# Designing a minibinder for a Dyadobacter sigma factor

The target is the RNA polymerase sigma-24 subunit, ECF subfamily, from Dyadobacter.

Target sequence: MNLKSLSDQHLVDAMRHDDGMAFREIYQRYWKKMYLLALRKVDDREAVESIVQDVFLRLWERRDLLQIDNLEAYLITSVKYSCINHFKSAMVREKYMAHAFAGYSDSICSTEEQLNASELMRNIEERLSHFPEKAQTIFRLHRLENQSTREIASQIQMPQRTVEHHLSLVVKALRVYLKDYF

Starting binder: SWTEEKILARLKRRLKKLNFLKDFLADIIENYKGPVDGVPDYEGLVKQYRETLQEIKETKALIAKVEAML

Every complex described here is a computer model, so both the structures and the binding outcomes are predictions rather than measurements.

## The binder's loop and first helix

What do the paired loop mutations V36W and P40A do to the starting design?

Result: Predicted binding is reduced, and the start remains the incumbent. Neither design settles into a reliable position on the target, so contacts cannot explain the loss or assign it to either mutation.

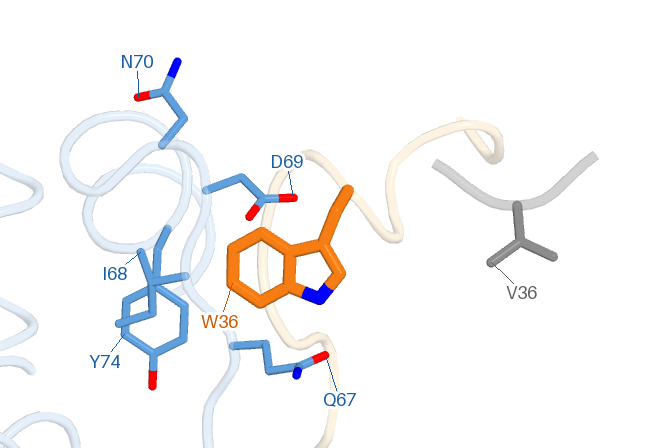
V36W near target Q67, I68 and Y74, with the old binder overlaid on the new pose (old side chain gray, new one orange, target residues blue). The close-ups each come from a single predicted structure, whose polar contacts are dashed; the description keeps to bonds found in a majority of the models.

How does L11Y, in helix 1, compare?

Result: Predicted binding is essentially unchanged, and L11 stays. With either leucine or the larger, aromatic tyrosine here, the binder's placement is uncertain.

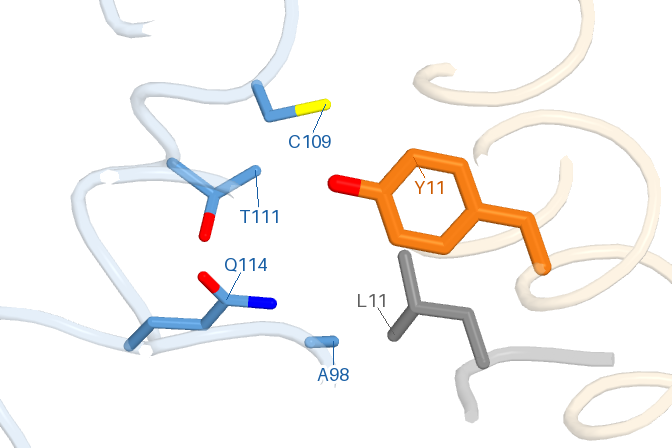
L11Y with target A98, C109, T111 and Q114.

What about F24L, farther along the same helix?

Result: Predicted binding is greatly improved, and this variant becomes the incumbent. The binder now has a well-defined position, with L24 resting against target K80 and I84. Both side chains are hydrophobic, so shape is the likely difference: leucine may fit where a rigid phenyl ring cannot.

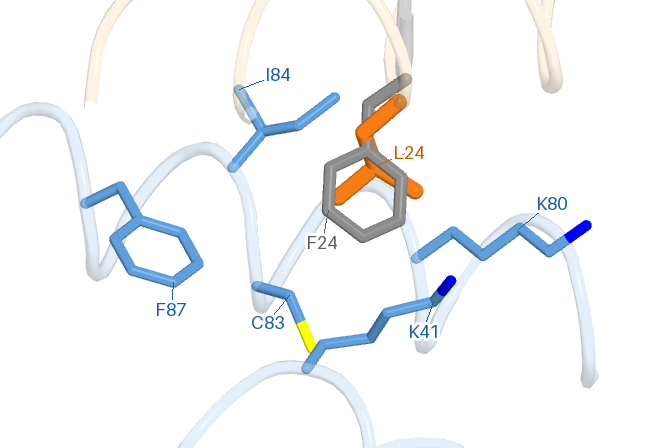
F24L with target K41, K80, C83, I84 and F87.

## Side chains along both helices

What happens when R50Y replaces a charge in helix 2 with a ring?

Result: The mutation is predicted to be helpful and is carried forward. R50 has no consistent partner, whereas Y50 lies against target L120. The binder also shifts, bringing its Y42 against target F139 and R143, and its E43 against target M121. Tyrosine plausibly suits this hydrophobic surface better than arginine does.

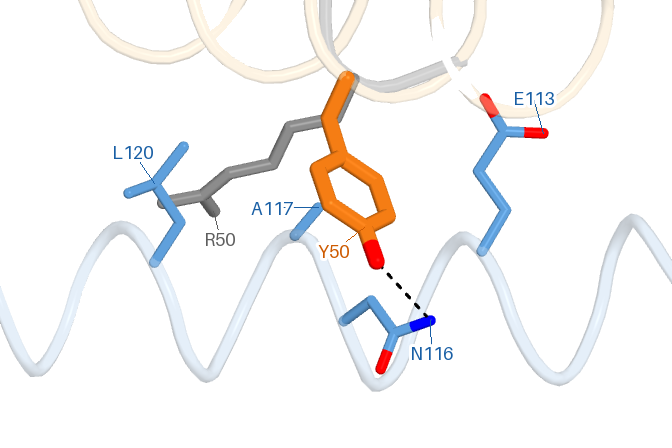
R50Y with target E113, N116, A117 and L120, the old binder overlaid on the new pose.

How does a ring fare in helix 1, with L18F?

Result: Predicted binding is reduced, so the incumbent keeps L18. Either side chain contacts target M91. Elsewhere, binder L21 gains contact with target F87 and M91, and binder E55 forms a salt bridge with target K95. These gains do not explain the loss, though the ring may fit less comfortably against the methionine.

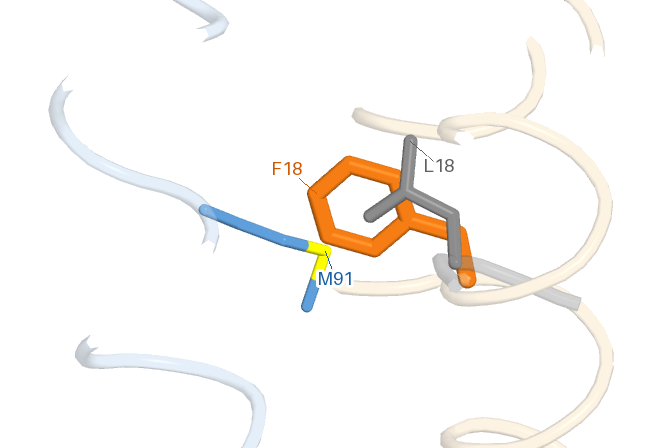
L18F beside target M91.

What does Y50N, a smaller polar residue in helix 2, do?

Result: This mutation is predicted to be harmful, and Y50 stays. Asparagine loses the contact with target L120, the binder moves, and its Y42 and E43 lose the contacts that arrived with tyrosine. Arginine and asparagine both trail tyrosine, suggesting that a broad nonpolar surface here helps seat the helix.

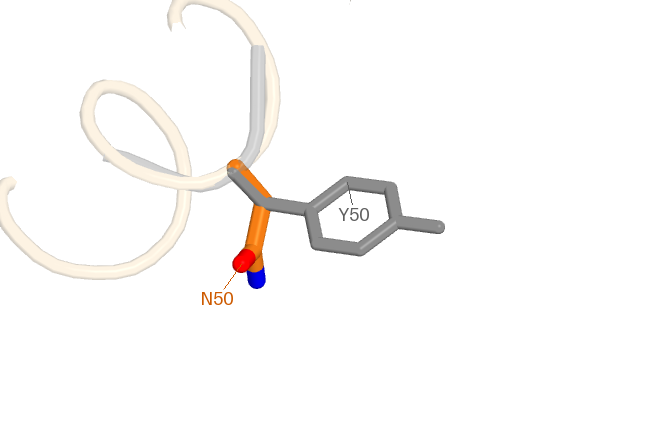
Y50N, with the old binder overlaid on the new pose and no target residue near enough to draw.

And E43Y, near the start of helix 2?

Result: Predicted binding is about the same, and the incumbent retains E43. Tyrosine preserves the contact with target M121 and adds a hydrogen bond to target E125, while binder Y50 reaches target L178. Extra contacts do not necessarily bring a net advantage.

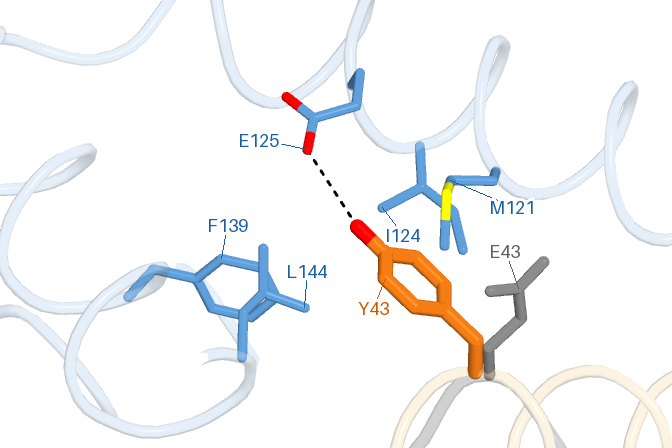
E43Y with target M121, I124, E125 and F139.

What is the effect of Q54M, midway along that helix?

Result: It is predicted to be harmless but offers no gain, so Q54 remains. Glutamine only grazes target E112 and E113, and methionine only grazes E113. The position seems too peripheral for this change in polarity to matter.

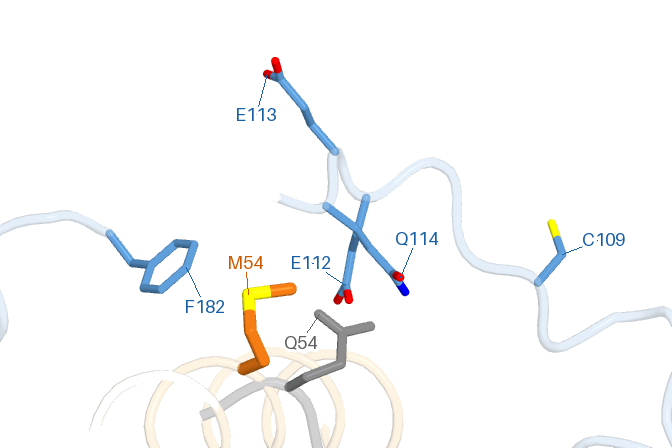
Q54M with target E112, E113 and Q114.

What does V66W do near the binder's C terminus?

Result: Predicted binding is reduced, and V66 is kept. Valine sits against target F101, while tryptophan contacts target A102 instead. The bulky indole may be unable to use the space beside F101 that accommodates a compact side chain.

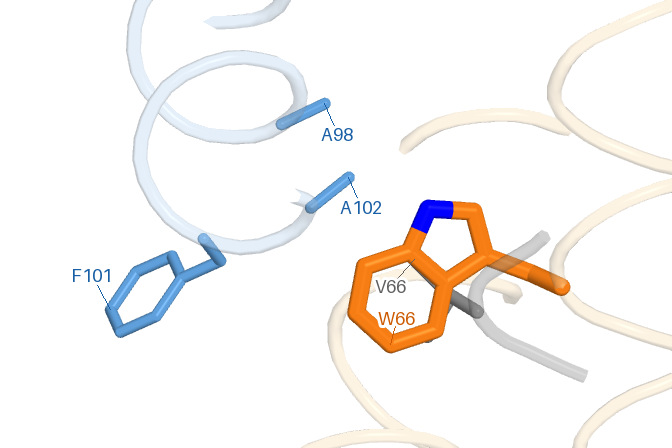
V66W with target A98, F101 and A102.

## The contact face of helix 1 and the adjoining loop

What comes of L21I, which moves a side-chain branch in helix 1?

Result: Predicted binding is improved, making this the new incumbent. L21 contacts target I84 and K88, whereas I21 contacts I84 and F87. Binder L24 also gains target K41 and F87, and binder Y50 gains target Q114. In exchange, binder R14 loses a hydrogen bond to the backbone of target M91, and binder F20 leaves target K41. Branching closer to the backbone may match the hydrophobic surface around I84 and F87 better.

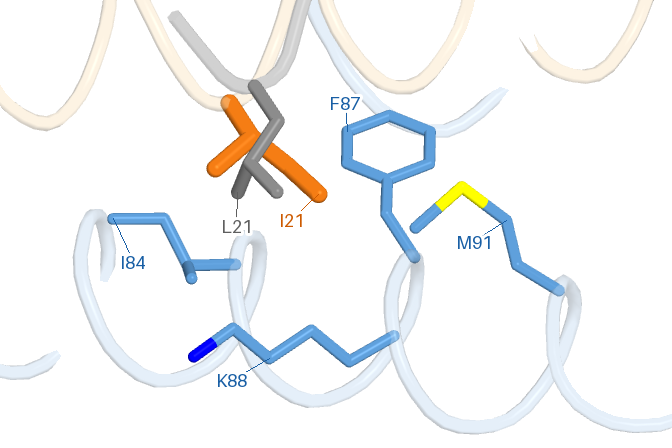
L21I with target I84, F87, K88 and M91.

Two turns earlier in the helix, how does R14L fare?

Result: The mutation is predicted to be helpful and joins the incumbent. Arginine lies against target K95, another positive residue. Leucine keeps that contact and adds target M91 and E94, probably benefiting from the methionine and the nonpolar stems of the charged side chains. As the binder shifts, its E55 forms a salt bridge with target K95 and its L62 meets target A98 and A102. Binder E30 and Y32 lose their contacts with target R175 and R143, respectively.

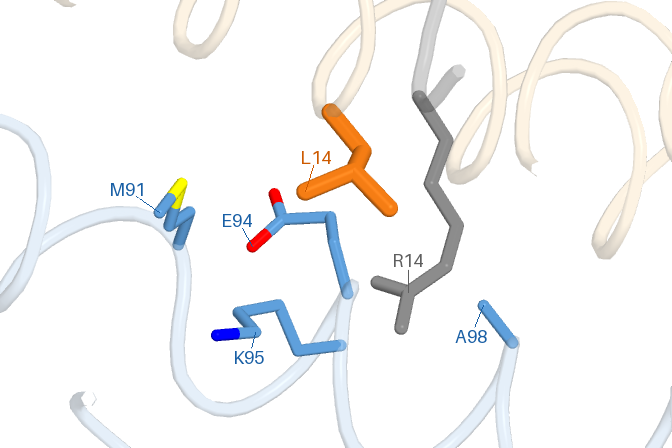
R14L with target M91, E94, K95 and A98.

What if D37I makes a loop residue hydrophobic?

Result: Predicted binding is effectively unchanged, so D37 stays. Aspartate touches target R62 and L66, forms a salt bridge with R62, and makes a backbone hydrogen bond to target Y74. Isoleucine gives up the salt bridge but keeps the rest, adding contact with target R58 and L65 and a backbone hydrogen bond to R58. The binder shifts, and its P35 meets L66. The new contacts may roughly offset the lost charge pairing.

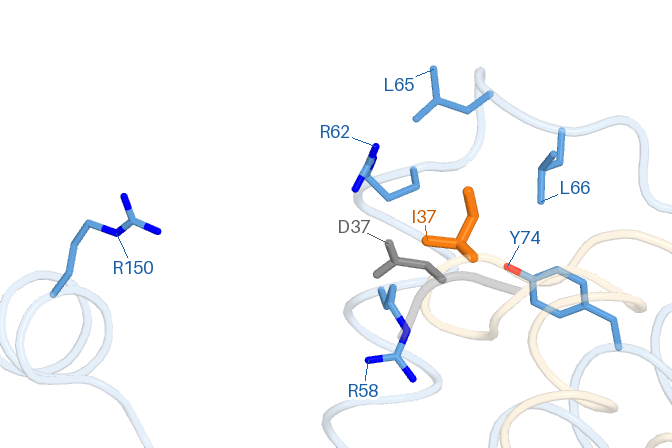
D37I with target R58, R62, L65, L66 and Y74.

Back in helix 1, what does L24R do?

Result: It is predicted to be harmful, and L24 is retained. Leucine nestles among target K41, K80, C83, I84 and F87. Arginine keeps only K41 and I84 and puts its positive charge near that of K41. In the shifted complex, binder F20 gains target K41 while binder K17 loses target A90. Repulsion and poorer hydrophobic contact are likely causes. Together with the phenylalanine comparison, this suggests a site that is selective for both shape and chemistry.

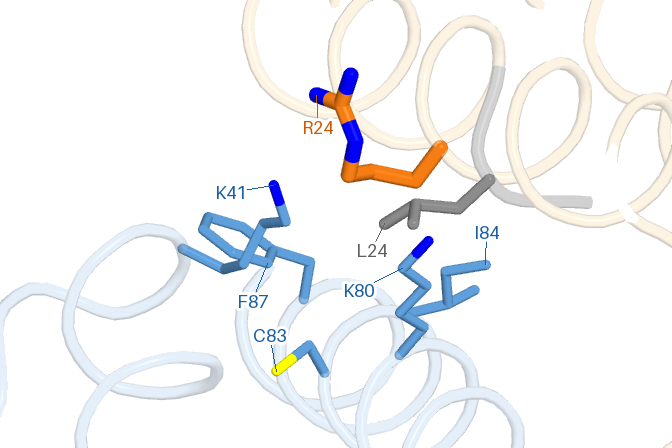
L24R with target K41, K80, C83, I84 and F87.

## The N-terminal ends of the helices

How does L45E, early in helix 2, compare with the incumbent?

Result: Predicted binding is sharply reduced, and L45 stays. Both residues touch target Y81, although the binder shifts, so the contact alone does not explain the size of the loss. Holding a carboxylate against an aromatic ring may cost it favorable interactions with water, and losing leucine could also disturb the binder's own core.

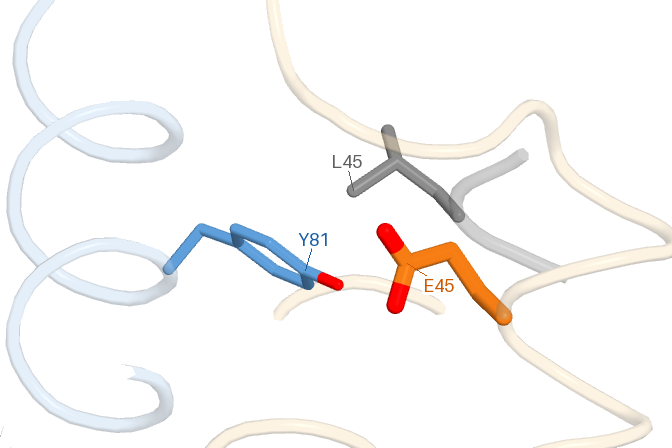
L45E beside target Y81.

What do K6E and R10A do together, early in helix 1?

Result: Predicted binding is improved, and both mutations are kept. K6 has no lasting target contact, and E6 only brushes target M97. R10 contacts M97, while A10 contacts both M97 and target E94. The binder repositions, bringing its W2 against target Y96 and M97 and its R13 against E94, while its L62 leaves target A98. A smaller side chain may allow a closer approach, or less positive charge may help, but neither mutation is tested alone.

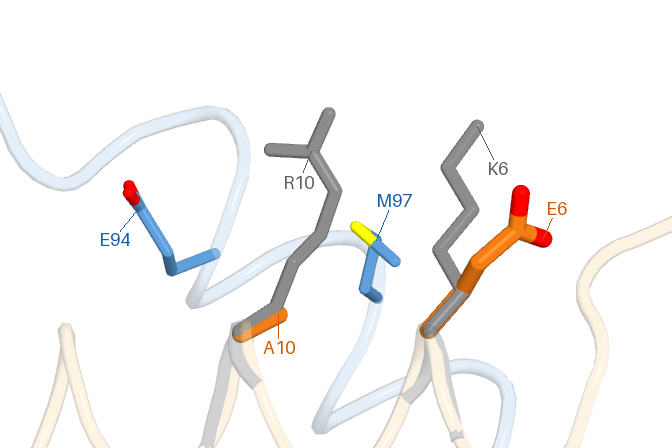
K6E and R10A with target E94 and M97, the old binder overlaid on the new pose.

## The whole interface

The best design carries K6E, R10A, R14L, L21I, F24L and R50Y. Its predicted binding is greatly improved over the start, and its interface is modeled with confidence.

Final binder: SWTEEEILAALKRLLKKLNFIKDLLADIIENYKGPVDGVPDYEGLVKQYYETLQEIKETKALIAKVEAML

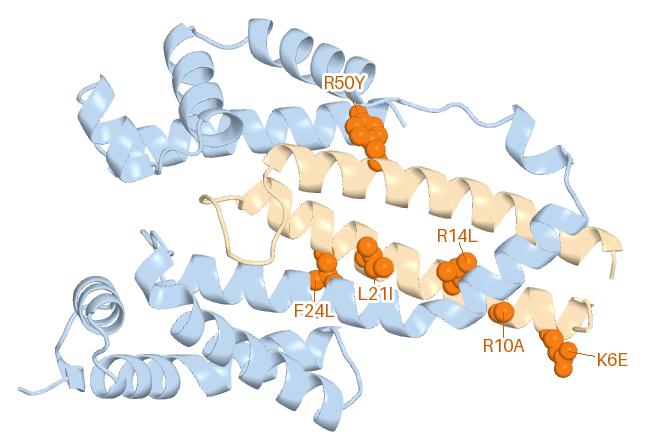
The final complex, with the target pale blue, the binder pale orange and side chains that differ from the start as orange spheres.

The predictions favor a binder that lays aliphatic side chains along the target helix from K80 to K95: leucine at binder positions 14, 18 and 24, and isoleucine at 21. Glutamate at 6 and alanine at 10 are favored as a pair near target M97.

On helix 2, they favor leucine at 45 against target Y81, tyrosine at 50 against target L115, L120, L178 and F182, and compact valine at 66 against target F101. Binder positions 37, 43 and 54 tolerate the alternatives tried.

The choices to avoid, by these predictions, are bulky rings at binder positions 18, 24 and 66, arginine at 14, 24 and 50, asparagine at 50, and especially glutamate at 45.